# A minibinder for an archaeal phosphopantetheine adenylyltransferase

Let's begin with a phenylalanine. It sits in a helix of our target, an archaeal phosphopantetheine adenylyltransferase, just ahead of a run of charged residues. Nearby strands and loops complete the site, and facing it is a helical binder of 67 residues.

Here is the target: MKEKSVCIGGTFDRLHRGHRALIDKAFEVAGEKGRVFIGIVMNSKKNGVLSFEKRKKELMDYLERKGFVDRATIQPIFDKYGPSISGNFDAIVVSDETFPAAEEINEKRKKLGKKPLQIICIPFVLSKDGKPISSSRIRKGEIDREGNPR

And here is the starting binder: SAEEVIKFLYQIFTKRELRQMALNISLENFLELMKELEESRGVKFSEKDIEYVYKYLKEEAEKEERR

Predicted starting complex, target first:
Amino acid sequence: MKEKSVCIGGTFDRLHRGHRALIDKAFEVAGEKGRVFIGIVMNSKKNGVLSFEKRKKELMDYLERKGFVDRATIQPIFDKYGPSISGNFDAIVVSDETFPAAEEINEKRKKLGKKPLQIICIPFVLSKDGKPISSSRIRKGEIDREGNPR
Amino acid sequence: SAEEVIKFLYQIFTKRELRQMALNISLENFLELMKELEESRGVKFSEKDIEYVYKYLKEEAEKEERR
Repeated sequence: MKEKSVCIGGTFDRLHRGHRALIDKAFEVAGEKGRVFIGIVMNSKKNGVLSFEKRKKELMDYLERKGFVDRATIQPIFDKYGPSISGNFDAIVVSDETFPAAEEINEKRKKLGKKPLQIICIPFVLSKDGKPISSSRIRKGEIDREGNPR
Repeated sequence: SAEEVIKFLYQIFTKRELRQMALNISLENFLELMKELEESRGVKFSEKDIEYVYKYLKEEAEKEERR
């Protein structure tokens, strides 16, 4: 497969099966020698969101288990775009929730004369009740990180 | 001190992560990052030391880019 530079972004609060699907897809798209930029959103002053350090720690632990660490770049980002508007990326991986942001990114890249990112959208990862797994539901105690009811 | 700020950052970030961050981060965003990290760890550094470290990291990252 052709090597690509891929970006993803998110809060990555309480890393769950949906986050892992996003990460796995990003590394699949990048290929074995491609790289993935992972932006962790810093506007996490919302009630109950884990500290940046805890969110980064959980993300790093997963990357280590998967053997992705050497091909990952993890950075804080301060808006929903991060470096994706001007950066040298080939693709962005999003969920249905974040797909509109990827379209906005490509509109802004076009205005700057930049090549559009390939947008790869994965479906929501669902819990057993048919609803999307989300960090909010985990914080409320409704489901665990695998999407199982509590 | 500035040395304490640098040591603190290396507890959280690798050297490569800090270099890449320094190339692209504004002072305003770096201060926001530090505020969140300070709150998380229950520590506080002077803004003067934080700004000094920002400048130092940015200069070091720019030197590495010119190689």

Every structure you will meet is predicted, and every change in binding comes from a computational model's assessment of those structures, with nothing measured. We compare each candidate with the parent, the best design so far.

## Helix 3 and the target's M42

Our first candidate carries L33N, and it is far inferior by the score. In the parent, binder L33 lies against the target's M42, P76 and F78, all nonpolar. With asparagine there, the model cannot place the binder reliably. The likely trouble is that an amide gives up hydrogen bonds to water and finds little to replace them in this patch.

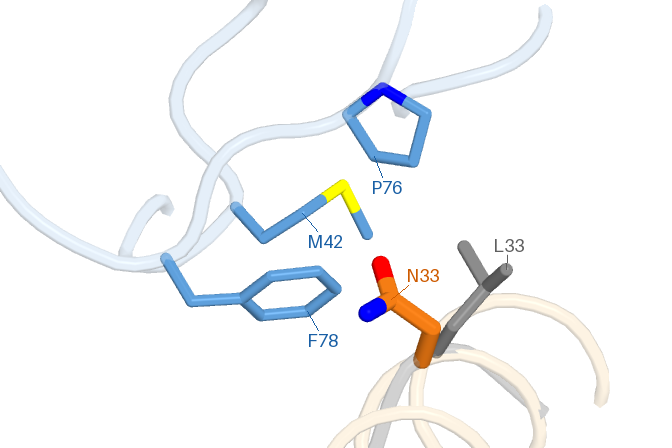
L33N laid onto the parent's pose near M42, P76 and F78, with the old side chain gray, the new one orange and target residues blue. Throughout, dashed lines are the polar contacts of just the one model drawn; the discussion ignores those that don't recur across predictions.

One turn along the helix, E36M is predicted to diminish binding. The binder's glutamate touches target M42 and forms a salt bridge with target R55. Methionine keeps the first contact but has no charge for the second, which may explain the loss. Elsewhere, a hydrogen bond to target Q75 appears from binder N24, while the one involving binder M21 disappears.

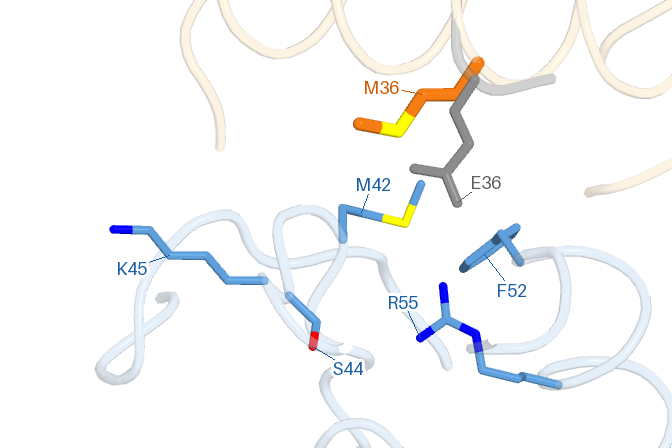
E36M beside the target's M42, F52 and R55.

## The loop facing F52 and K56

F13W together with L37F underperforms badly in silico. Binder F13, in the loop after helix 1, rests against our opening phenylalanine, target F52, and against K56. Tryptophan keeps those partners and reaches target P76. In helix 3, the new F37 presses against F52, which leucine only grazes, while binder M21 loses its backbone hydrogen bond to Q75. Two larger rings may crowd this spot, though we cannot divide the blame.

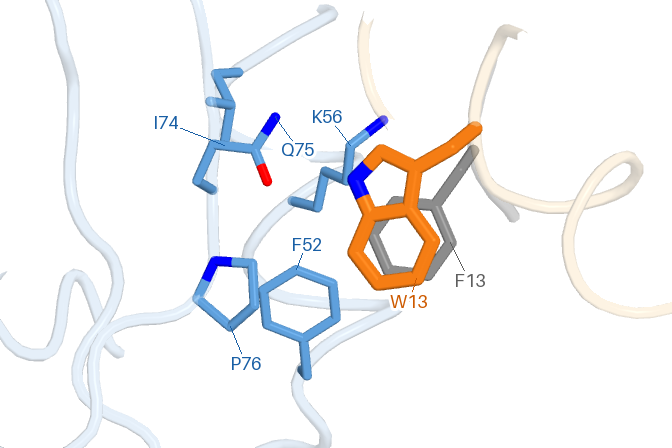
F13W with the target's F52, K56 and P76.

F13M, by contrast, is predicted to be harmless. Methionine gives up the ring's contacts with F52 and K56 and just brushes target Q75 and P76. Binder I12 now meets F52, although it loses its backbone hydrogen bond to K56. Perhaps the neighbor makes up for the missing ring.

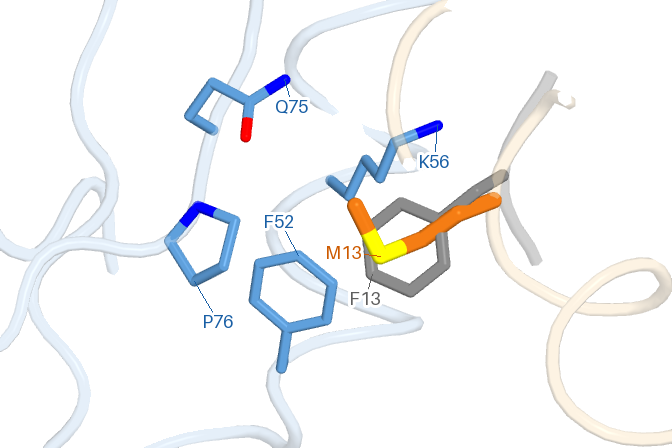
F13M near the target's F52, K56, Q75 and P76.

## Helix 2 and the charged residues of the site

Now take R16F with E17L, a pair predicted to diminish binding sharply. In the parent's helix 2, R16 sits close to a like charge, target R35. E17 forms a salt bridge with target K56 and a backbone hydrogen bond with Q75. The candidate has no dependable docked structure, so any relief from repulsion seems outweighed by making this polar stretch hydrophobic.

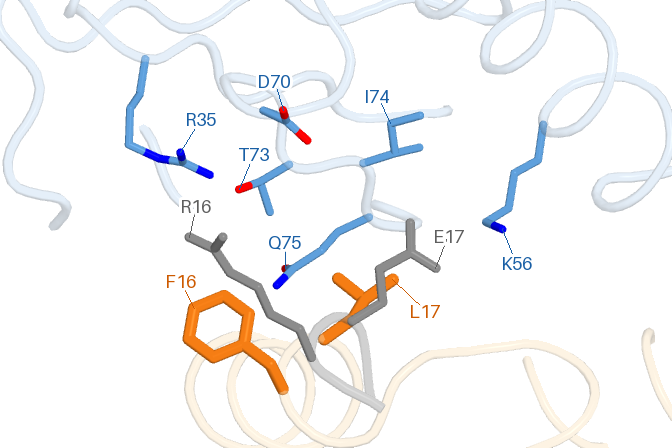
R16F and E17L opposite the target's R35, K56 and Q75.

R41K, in helix 3, is inferior by the score. Both arginine and lysine lie against target E53 and form a salt bridge with it, so the contacts don't explain the difference. Arginine's broad guanidinium group may simply pair better with that carboxylate.

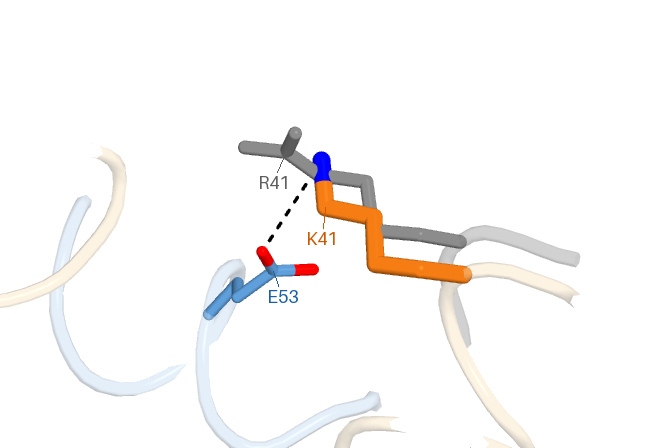
R41K next to the target's E53.

What about E17L alone? It is predicted to be very harmful, and the binding arrangement is again uncertain. So this mutation can do the damage without R16F. Leucine can neither pair with target K56 nor offer side-chain hydrogen bonds to the strand around Q75.

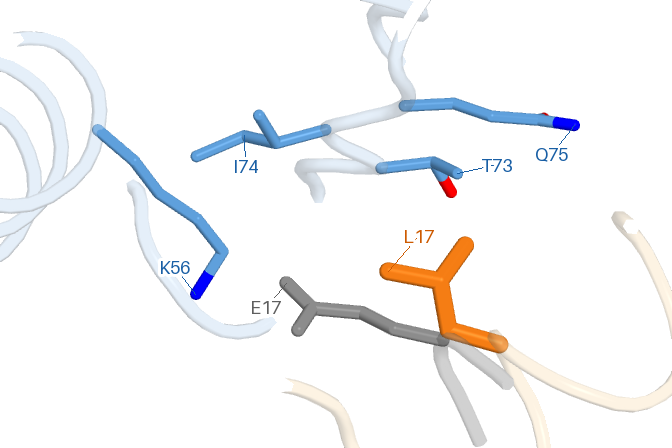
E17L with the target's K56, I74 and Q75.

The candidate combining E17F and N29K falls far below the parent by the score. It trades the same glutamate for a ring and puts a charge where binder N29, in helix 3, touches target F78. No trustworthy complex emerges. That fits a need for polarity at position 17, but the lysine could contribute too.

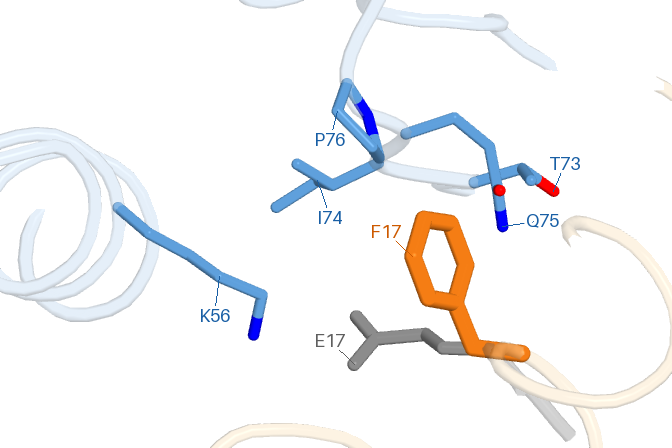
E17F laid onto the parent's pose near the target's K56, I74 and Q75.

E17N with I25V performs about as well as the parent in silico. Asparagine loses the K56 salt bridge, yet keeps the backbone hydrogen bond to target Q75, settles against that residue, and adds hydrogen bonds to it and to the backbone of target I74. In the binder's loop, valine meets F78 as isoleucine does. Binder R16 is no longer close to R35, and M21 loses its hydrogen bond to Q75. I take this to mean that hydrogen bonding can stand in for charge at position 17. The parent stays.

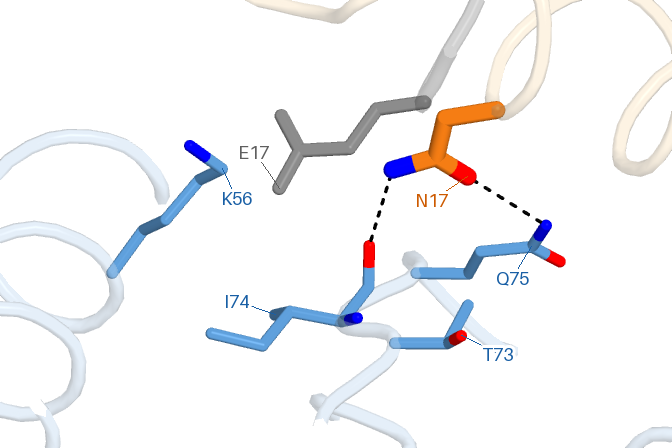
E17N beside the target's K56, I74 and Q75.

## The surfaces around F52, P76 and Q75

With F13K, predicted binding drops steeply, and the model finds no convincing placement. A positive charge replaces the ring that lies against target F52 and K56, so it would face both an aromatic surface and another lysine. Since methionine is tolerated here, charge is a likelier culprit than loss of the ring.

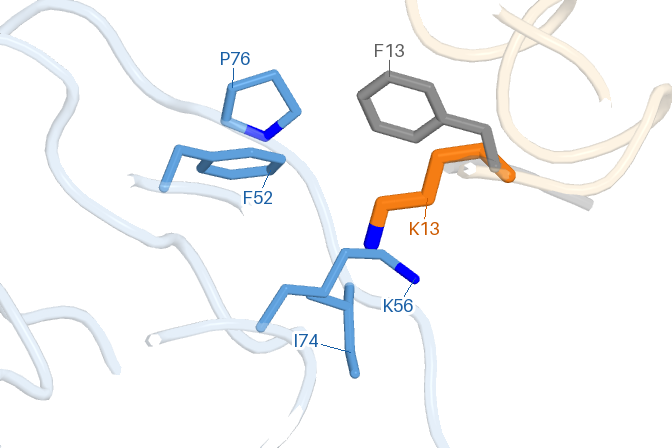
F13K laid onto the parent's pose near the target's F52 and K56.

L33D plus E36Q is predicted to be severely harmful. The first mutation brings a carboxylate to the target's nonpolar M42, P76 and F78, and the second removes the charge that pairs with R55. The docking becomes unreliable. Both echo earlier losses, and either could be responsible.

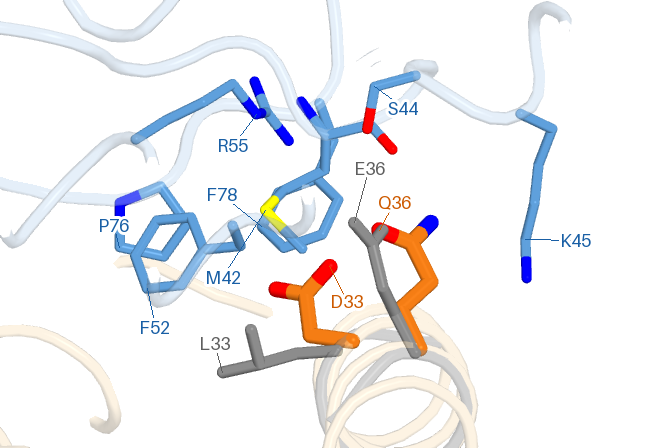
L33D and E36Q laid onto the parent's pose near the target's M42, R55, P76 and F78.

Q20I is predicted to boost binding. In helix 2, the binder's glutamine scarcely reaches target Q75, whereas isoleucine fits against it. Binder R16 also gains a hydrogen bond to target T73. Even a polar residue like Q75 has methylene groups to cover, and a branched hydrophobic side chain plausibly does that well. This candidate becomes the parent.

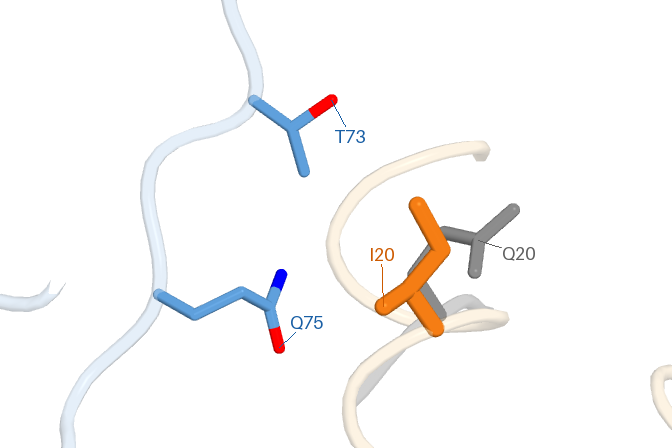
Q20I with the target's T73 and Q75.

## Helix 3 along the target's S51 to K54

Added to that parent, L33G and L37F underperform in silico. L33 here lies against target M42 and P76, while glycine makes only glancing contact with M42 and F78. F37 goes beyond leucine's light touch on F52 to engage both F52 and M42, and binder I12 also meets F52. The ring may partly fill the gap, while glycine probably costs both packing and helix stability, but these effects are not separated.

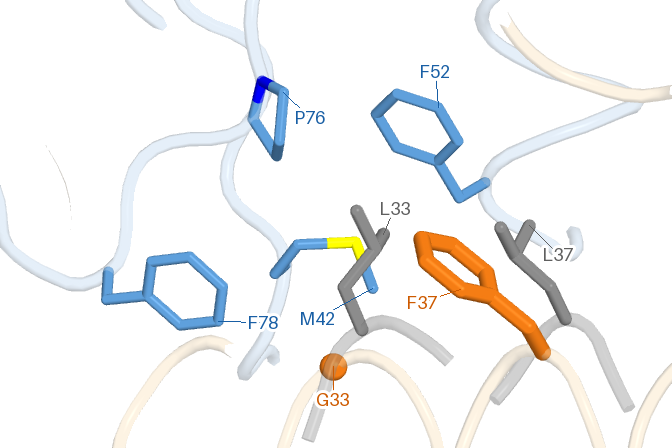
L33G and L37F among the target's M42, F52, P76 and F78.

I25L with S40H comes out roughly level by the score. Leucine preserves the binder loop's contact with target F78. Where serine only skims target S51 and E53, histidine lies against S51, E53 and K54 and hydrogen-bonds to S51. Meanwhile, binder E32 loses a hydrogen bond it has with target N43 in this parent. The added contacts bring no net gain.

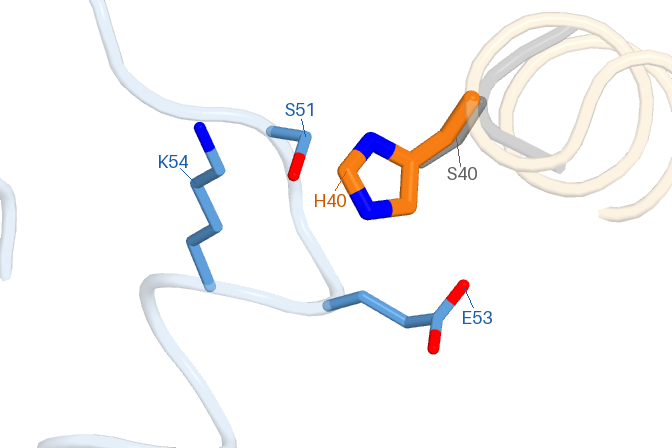
S40H, from the candidate that also carries I25L, beside the target's S51, E53 and K54.

On its own, S40H is predicted to leave binding essentially unchanged. Histidine again makes fuller contact with S51 and E53 than serine does, this time without the hydrogen bond or the reach to K54. We keep the parent.

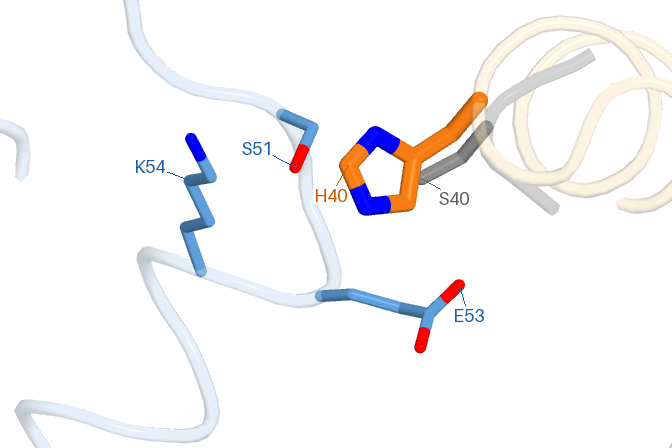
S40H alone, with the target's S51, E53 and K54.

Pair E36D with S40H, and the candidate far outperforms the parent in silico. In this parent, E36 touches target M42 and hydrogen-bonds to the backbone of F52. The shorter aspartate keeps both interactions and also nestles against F52. H40 hydrogen-bonds to S51 and lies along S51, E53 and K54.

Since histidine alone changes little, aspartate appears to make the difference, perhaps by holding the two helices in a closer fit. We never see E36D alone, though, so it may need the histidine. Both mutations go into the new parent.

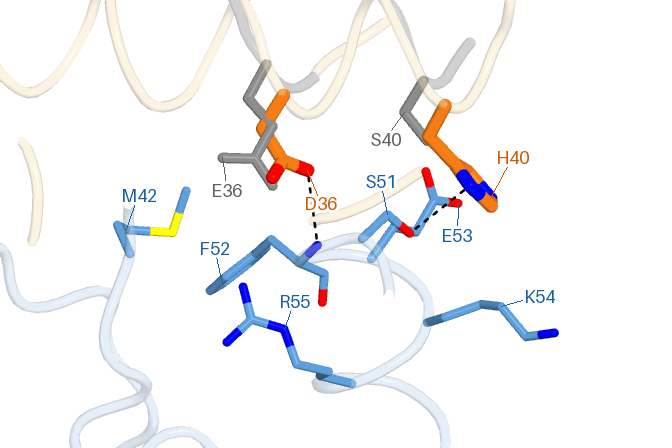
E36D and S40H facing the target's M42 and its stretch from S51 to R55.

## Binder helices 3 and 4

E39D with K55Y is predicted to be neither helpful nor harmful. One shortens an acid in binder helix 3, and the other replaces a lysine in helix 4 with tyrosine. Neither position keeps a consistent contact with the target before or after, which probably explains the indifference. The parent stands.

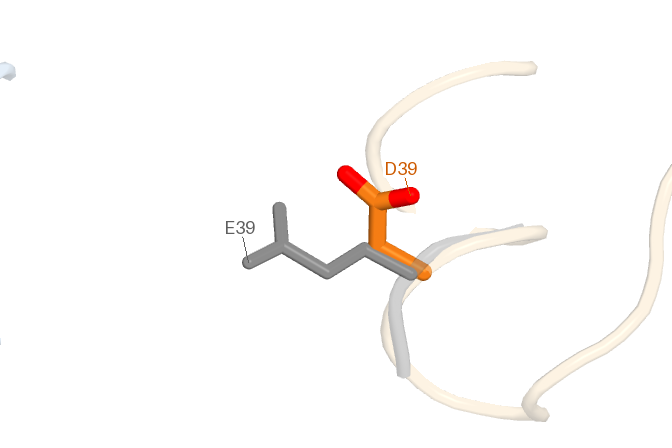
E39D, with no target residue close enough to be drawn.

## The whole interface

The best design overall carries Q20I, E36D and S40H. It is far superior to the start by the score, and its interface is predicted with confidence.

Here is its sequence: SAEEVIKFLYQIFTKRELRIMALNISLENFLELMKDLEEHRGVKFSEKDIEYVYKYLKEEAEKEERR

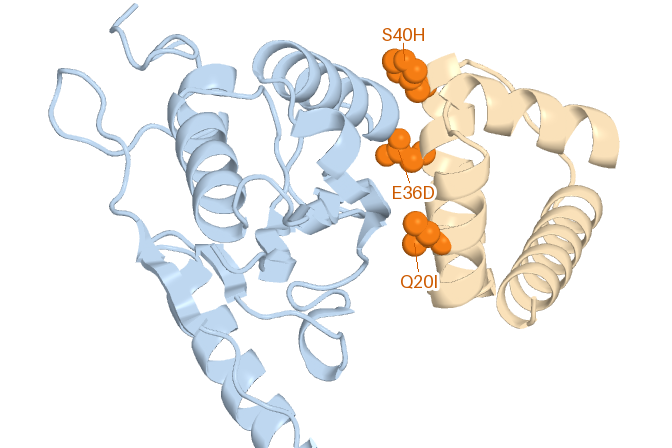
The final complex, with the target pale blue, the binder pale orange and side chains that differ from the start as orange spheres.

So what does this target want? The predictions favor nonpolar side chains against its nonpolar surfaces: leucine at binder position 33, covering M42, F52 and P76, and phenylalanine or methionine at 13. They favor isoleucine at 20, against Q75. At 25, facing F78, isoleucine, valine and leucine all appear acceptable.

Around that packing, they favor polar groups: glutamate at 17 for K56, or possibly asparagine for the neighboring strand, and arginine at 41 for E53. The best combination along the target's helix is aspartate at 36, bonded to the F52 backbone, with histidine at 40 beside S51.

The predictions argue against a polar side chain at 33, lysine at 13 or 41, hydrophobic replacements at 17 or 36, and enlarging 13 and 37 together. On this surface, extra contacts alone are no promise of stronger predicted binding.